The target was an ankyrin repeat domain-containing protein from Flavobacteriaceae: MTNVNPFCVSIAKGDIETVKKLIELGTNINEKSNGMTPAMYAAKFNRCDILKLLIANGAKLKVKSTKGMTAMKYAKLHKAVDAEKVLAEALAKKKK

The starting design was an 88-residue minibinder: EDELEREIDEIFEILLRKTKNPKEYEVLLEYKDELKKLLKSRRFRKKIRALIRLVKKKIKQSTDEDIEFYYRYILYILELILKKLRRR

The site was a largely helical surface near the target's N-terminus. On binder helix 4, Phe69, Tyr73, Tyr76 and Leu80 covered a mostly nonpolar patch that included target Pro6, Phe7, Val9, Leu22, Leu25 and Thr27. Binder helix 1 ran along a charged edge formed by target Asp15, Glu17, Lys21 and Glu24.

All structures and binding outcomes here were computed, and none was measured experimentally. Each variant was made from, and compared with, the best design up to that point, called the parent.

## Variant 1: F69L, Y76K

Together, F69L and Y76K were predicted to impair binding severely. In the parent, Phe69 rested on target Val9, while Tyr76 lay against target Asn5, Pro6, Phe7, Leu22 and Thr27 and hydrogen-bonded to that threonine. The variant could not be placed reliably on the target. Putting a flexible, charged lysine in largely nonpolar surroundings was a plausible cause, though the loss of the Phe69 ring may also have mattered.

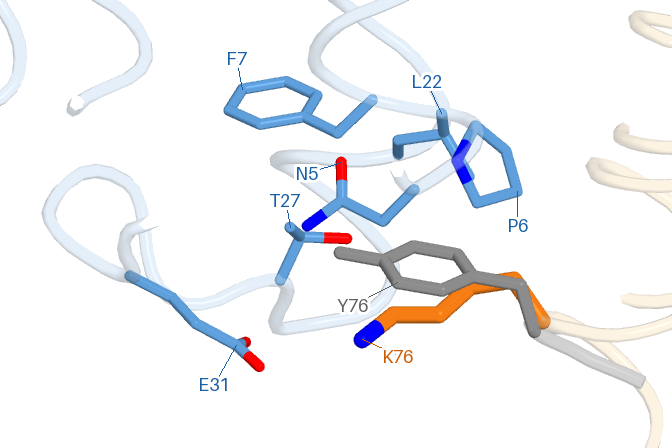
Y76K among target Asn5, Pro6, Phe7, Leu22 and Thr27, with the old side chain gray, the new one orange and target residues blue. These views use one predicted model apiece and draw its polar contacts as dashes; some don't hold up in repeat predictions, and the text doesn't count them.

## Variant 2: I77V, L80D

I77V with L80D gave a far poorer predicted binder. On helix 4, Ile77 had grazed target Leu22 and Leu25, and Leu80 had sat against target Leu25 and Thr27. No dependable binding mode emerged. Aspartate is costly to strip of water and probably suited this patch badly, but its effect was not separated from the shortening at 77.

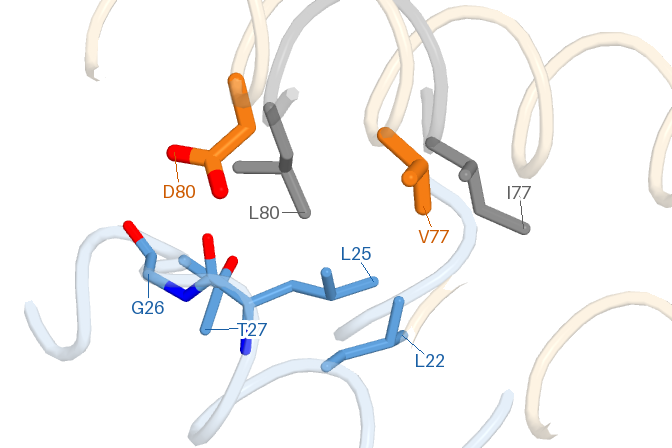
L80D and I77V overlaid on the parent's pose, beside target Leu22, Leu25, Gly26 and Thr27.

## Variant 3: E10A, Y76S, I77L, L80P

The variant carrying E10A, Y76S, I77L and L80P was predicted to bind much more weakly. Its position on the target was uncertain. Alanine could not keep Glu10's salt bridge to target Lys21, serine lacked the broad face of Tyr76, and leucine reshaped a marginal contact at 77. Proline, with no backbone amide hydrogen, may also have distorted helix 4 where it met target Leu25 and Thr27.

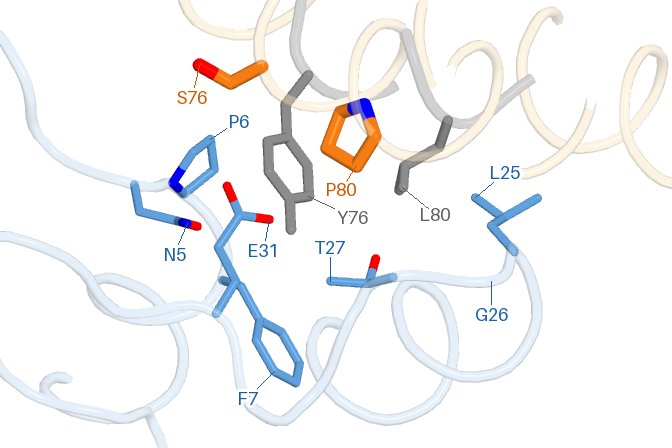
Y76S and L80P with target Asn5, Pro6, Phe7, Leu25 and Thr27.

## Variant 4: I11V, R72K

I11V and R72K were expected to hurt badly. Ile11, on helix 1, had leaned on target Lys21, and Arg72, on helix 4, had only brushed target Thr2 and Pro6. Valine is just one carbon smaller and lysine keeps the charge, yet no convincing complex was modelled. The contacts did not explain so large a loss.

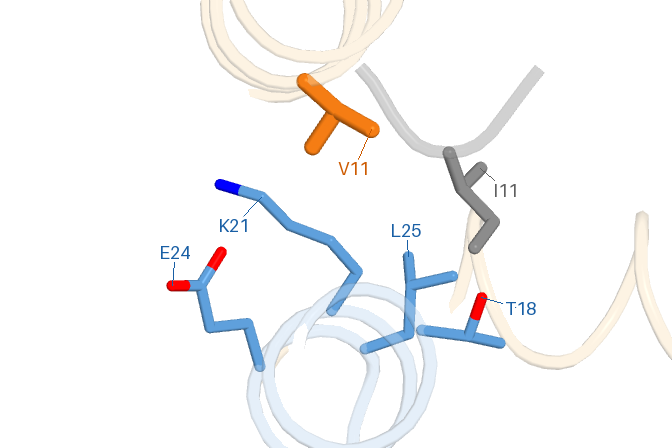
I11V superimposed on the parent's pose, near target Thr18, Lys21, Glu24 and Leu25.

## Variant 5: E24A

The single substitution E24A was predicted to improve binding, and this variant became the parent. The binder's Glu24 sat on helix 2, where neither it nor the alanine made lasting contact with the target. Alanine favors helices and may have steadied the binder's fold, but no contact at this position accounted for the gain.

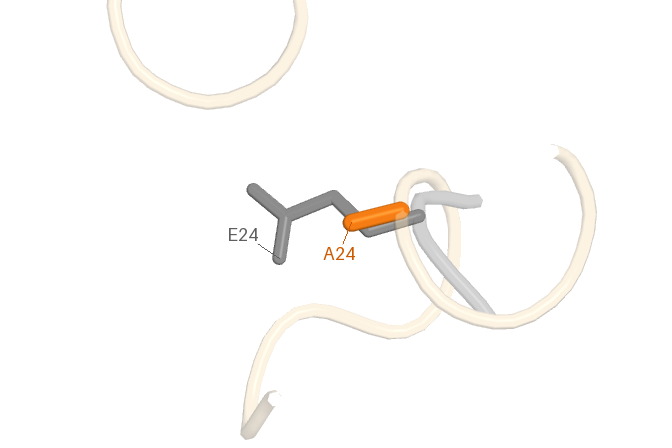
E24A on the binder, with no target residue near enough to draw.

## Variant 6: E10W, R72T

Pairing E10W with R72T made a much poorer predicted binder. Trp10 still lay against target Lys21 but could not form the glutamate's salt bridge. Thr72 kept a faint touch on target Pro6 and no longer reached Thr2. Elsewhere, binder Ile14 came away from target Lys21, and binder Tyr73 lost its hydrogen bond to the target Pro6 backbone. The missing charge pair may have contributed, although neither substitution was tested alone.

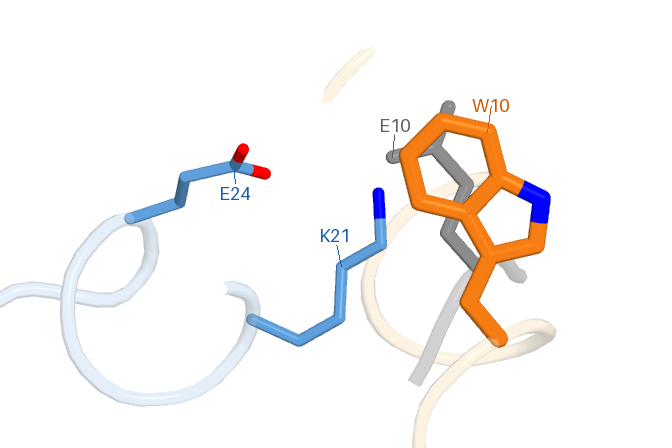
E10W next to target Lys21 and Glu24.

## Variant 7: E10W, I11F

E10W combined with I11F was predicted to weaken binding sharply. The parent's Glu10 had paired with target Lys21, and its Ile11 had fitted against target Lys21 and Leu25. The variant had no well-defined placement. Adjacent aromatic rings may have crowded helix 1 against the target, on top of removing the salt bridge.

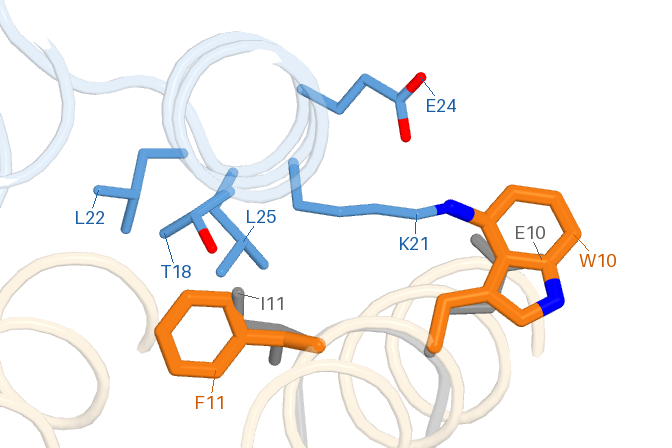
I11F and E10W facing target Thr18, Lys21, Leu22, Glu24 and Leu25.

## Variant 8: I14M, R17K

With I14M and R17K, the design was predicted to bind far more weakly. Met14 kept the isoleucine's contacts with target Glu17 and Lys21 and added Thr18. Binder Lys17, however, did not retain the arginine's salt bridge to target Glu17, and binder Tyr73 again lost its bond to the target Pro6 backbone. Arginine's longer reach and broader charged group may have mattered here, beyond the positive charge itself.

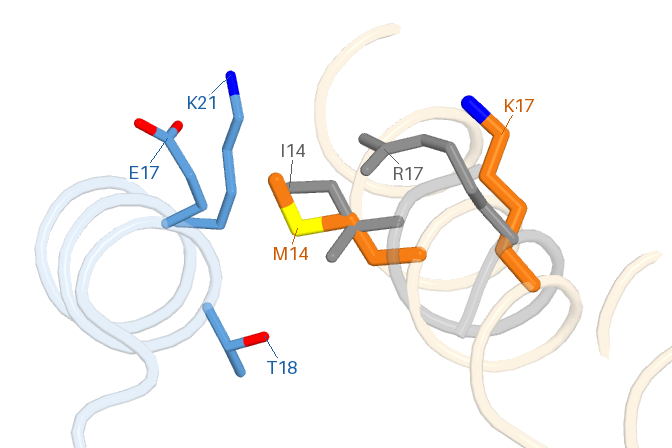
I14M and R17K alongside target Glu17, Thr18 and Lys21.

## Variant 9: L4F, K18R, L80F, K84T

The set L4F, K18R, L80F and K84T was expected to hurt binding greatly. In the parent, Leu4 had skimmed target Leu25, Leu80 had covered target Leu25 and Thr27, Lys18 had formed salt bridges with target Asp15 and Glu17, and Lys84 had hydrogen-bonded to the target Glu24 backbone. The new contacts could not be read with confidence. Extra bulk around target Leu25 and threonine's short reach were both possible causes, as was the reshaped charge at 18.

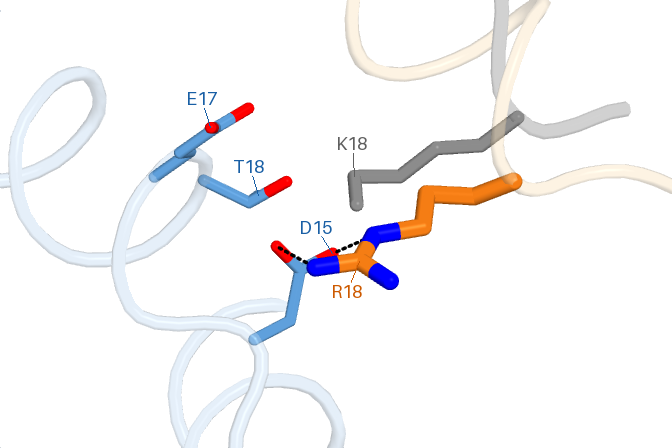
K18R beside target Asp15, Glu17 and Thr18.

## Variant 10: E10V, I14T, R72H, I77H

E10V, I14T, R72H and I77H jointly produced a far poorer predicted binder, with no settled position on the target. Valine removed the charge that had paired with target Lys21. Thr14 and His77 brought polar groups to places where isoleucines had met the target, and His72 shortened a peripheral side chain. The loss may have been cumulative across both helices.

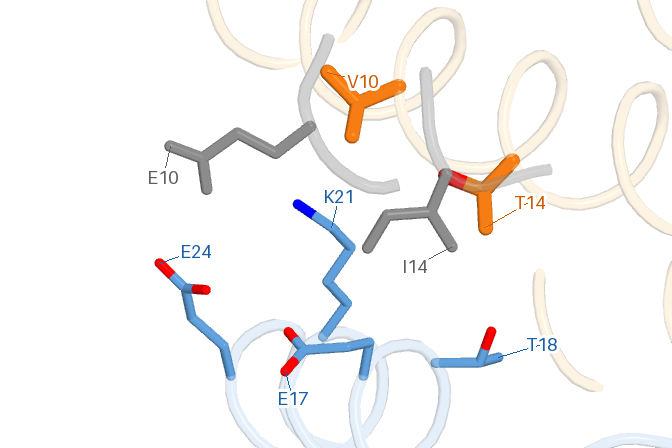
E10V and I14T with target Glu17, Thr18, Lys21 and Glu24.

## Variant 11: E26D

E26D left predicted binding about the same and was not kept. The substitution shortened an acidic side chain on binder helix 2 while preserving its charge. Neither residue engaged the target consistently, which fitted the neutral result.

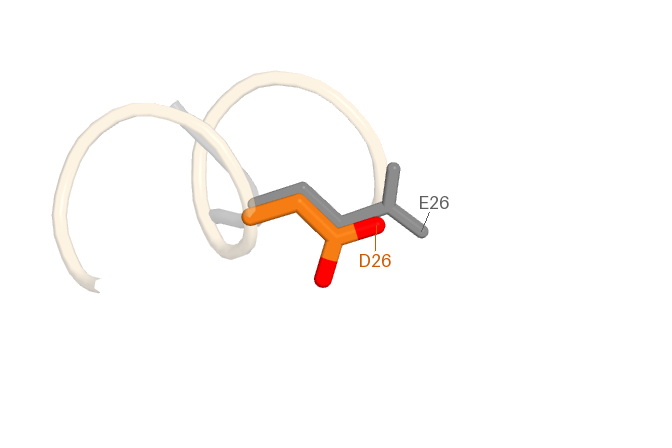
E26D on the binder, with the target too distant to be shown.

## Variant 12: R17I, L80Q

R17I plus L80Q was predicted to impair binding heavily. Isoleucine could not replace Arg17's salt bridge to target Glu17, and glutamine put a polar amide where Leu80 had met target Leu25 and Thr27. The modelled complex was unreliable, perhaps because the charged edge and the nonpolar patch had been weakened together.

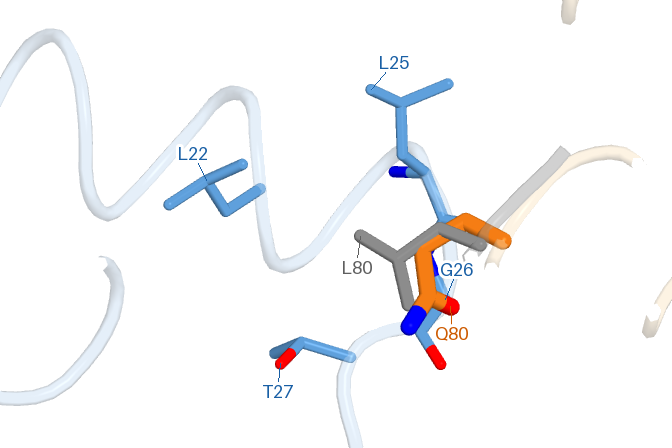
L80Q laid over the parent's pose, near target Leu22, Leu25, Gly26 and Thr27.

## Variant 13: Y76K, L80S, I81A, R87G

A variant with Y76K, L80S, I81A and R87G was predicted to bind much more weakly. Tyr76 and Leu80 had supplied much of helix 4's nonpolar contact, whereas Ile81 had only just reached target Leu25 and Arg87 had no regular partner on the target. No trustworthy arrangement was found. Stripping the hydrophobic face was the likeliest explanation, and glycine may also have loosened the helix end.

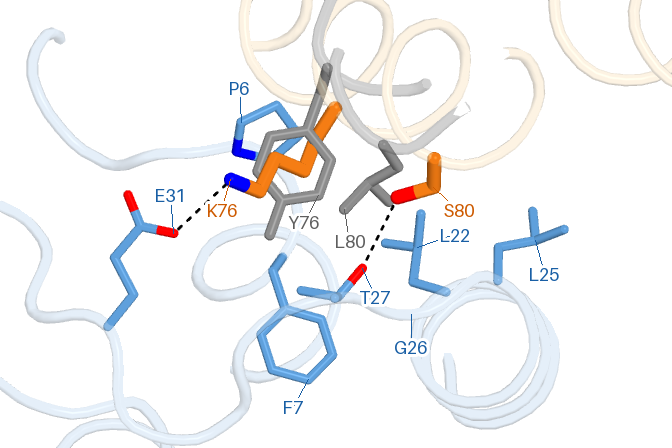
Y76K and L80S among target Pro6, Phe7, Leu22, Leu25 and Thr27.

## Variant 14: E7Q, K84R

E7Q and K84R were expected to help, and both joined E24A in the new parent. Glu7, on helix 1, had rested on target Leu25 with its negative charge close to that of target Glu24. Neutral Gln7 instead hydrogen-bonded to the backbone of that glutamate. Arg84 gave up the lysine's bond to the same residue's backbone and only brushed target Glu24 and Leu25. Relief of charge repulsion at 7 was a reasonable reading, though the pair was never separated.

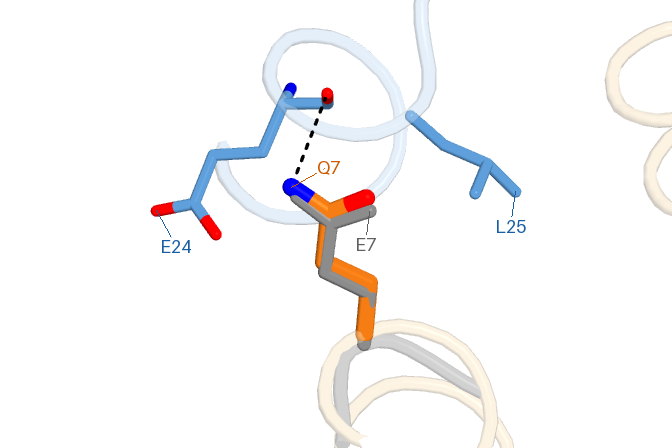
E7Q next to target Glu24 and Leu25.

## Variant 15: I11L

On its own, I11L was predicted to impair binding. Ile11 had contacted target Thr18, Lys21 and Leu22 in this parent, and leucine lost Thr18. Binder Tyr73 also lost its hydrogen bonds to target Ser10 and the Pro6 backbone, while binder Ile77 slipped off target Leu25. Moving the side chain's branch point apparently disturbed how helix 4 sat, at least with these neighbors.

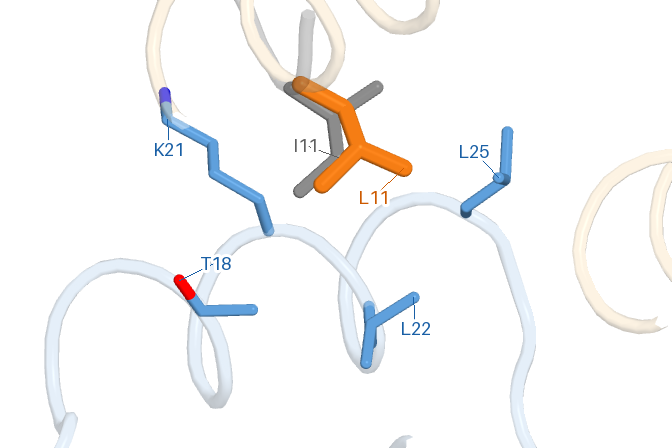
I11L facing target Thr18, Lys21, Leu22 and Leu25.

## Variant 16: E10R, K18R

E10R with K18R was a far poorer predicted binder than the parent. Arg10 gained a salt bridge to target Glu24 but set a positive charge beside target Lys21, the glutamate's former partner. Arg18 paired only with target Asp15, where lysine had also engaged Glu17. Binder Tyr73 newly touched target Thr18. The original charge pattern seemed the better match for this edge, though the share of each substitution was unknown.

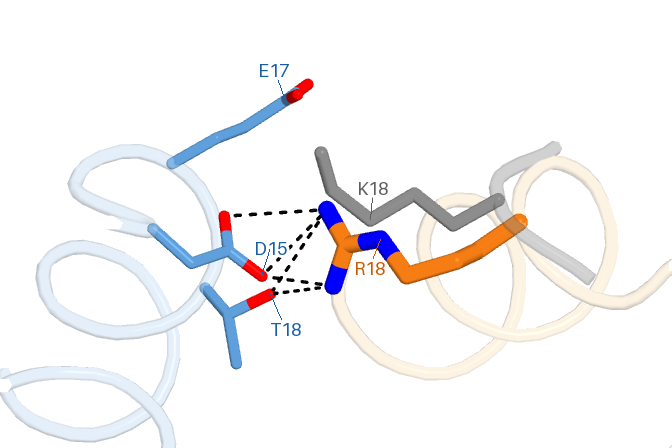
K18R near target Asp15, Glu17 and Thr18.

## Variant 17: I11L, I14V, R72K, Y73M

The combination of I11L, I14V, R72K and Y73M was predicted to bind more tightly, and all four were carried forward. Leu11 again lost target Thr18, but Val14 picked it up while keeping target Glu17 and Lys21. Met73 gave up the tyrosine's hydrogen bonds, stayed against target Pro6 and reached Leu22. Lys72 turned a glancing contact into a hydrogen bond with the target Thr2 backbone. Binder Lys18 and Phe69 also gained packing against target Glu17 and Pro6, respectively.

Since I11L alone had been unfavorable, the other substitutions either outweighed it or changed its setting. A smaller residue at 14 and a flexible, nonpolar one at 73 may have let the two helices settle together, but no single substitution could be credited.

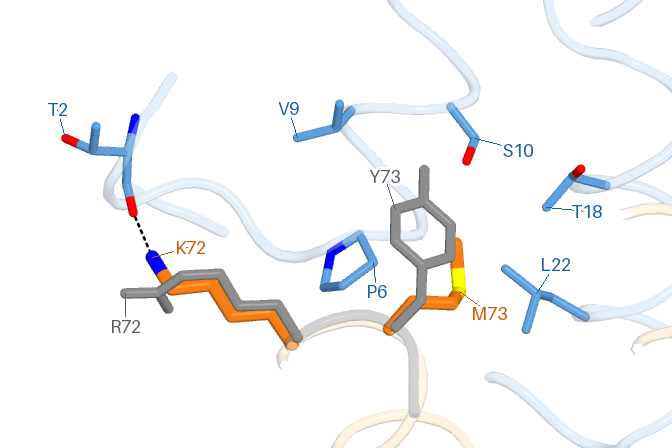
Y73M and R72K with target Thr2, Pro6, Val9, Ser10, Thr18 and Leu22.

## Variant 18: S62A, D66N

S62A and D66N made no appreciable difference to predicted binding, so the parent was retained. They removed a hydroxyl from a binder loop and a negative charge from helix 4. Neither position held a stable contact with the target before or after.

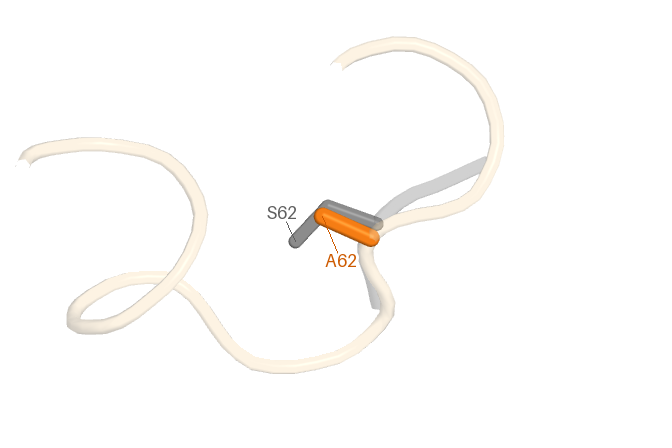
S62A on the binder, with no target residue within drawing range.

## The resulting design

The best design was variant 17, which carried E7Q, I11L, I14V, E24A, R72K, Y73M and K84R. It was a far better predicted binder than the starting design, and its interface was modelled with confidence.

Its sequence was: EDELERQIDELFEVLLRKTKNPKAYEVLLEYKDELKKLLKSRRFRKKIRALIRLVKKKIKQSTDEDIEFYYKMILYILELILKRLRRR

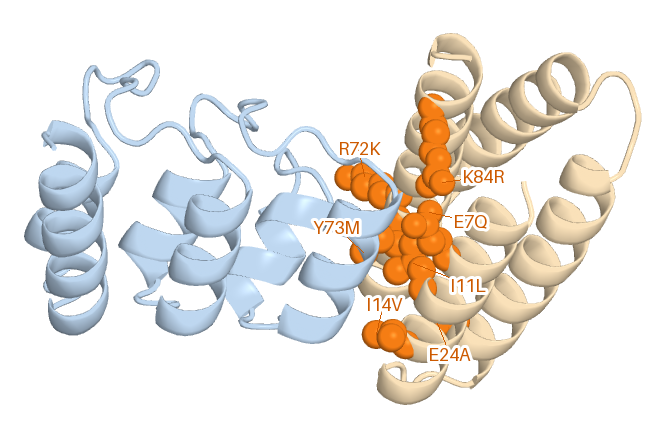
The whole final complex, with the target pale blue, the binder pale orange and side chains that differ from the start as orange spheres.

## What the predictions favored

On helix 4, the predictions favored a hydrophobic face. Binder Phe69 and Met73 flanked target Pro6, Tyr76 spread its ring across the patch and hydrogen-bonded to target Thr27, and Ile77 and Leu80 covered target Leu25. Every variant that altered Tyr76 or Leu80 fared far worse, although each carried other substitutions too. Position 73 did not need tyrosine's hydrogen bonds in the final combination.

On helix 1, they favored matching the target's charges: an acidic Glu10 for target Lys21, Arg17 for target Glu17, and Lys18 for target Asp15 and Glu17. Between these, modest aliphatic side chains at binder positions 11 and 14 covered target Thr18, Lys21 and Leu22, and appeared best chosen together with position 73. At the margins, neutral Gln7 and flexible Lys72 bonded to the target backbone. Away from the interface, alanine was preferred to glutamate at binder position 24.

The predictions argued against charged, small polar or helix-breaking residues at binder positions 76 and 80, aromatic bulk at 10, 11 or 80, and removing or reversing the salt-bridging charges of helix 1. These cautions came from combined substitutions. Even conservative exchanges could not be assumed safe, since I11L and R72K each appeared in both a poorer and a better predicted binder.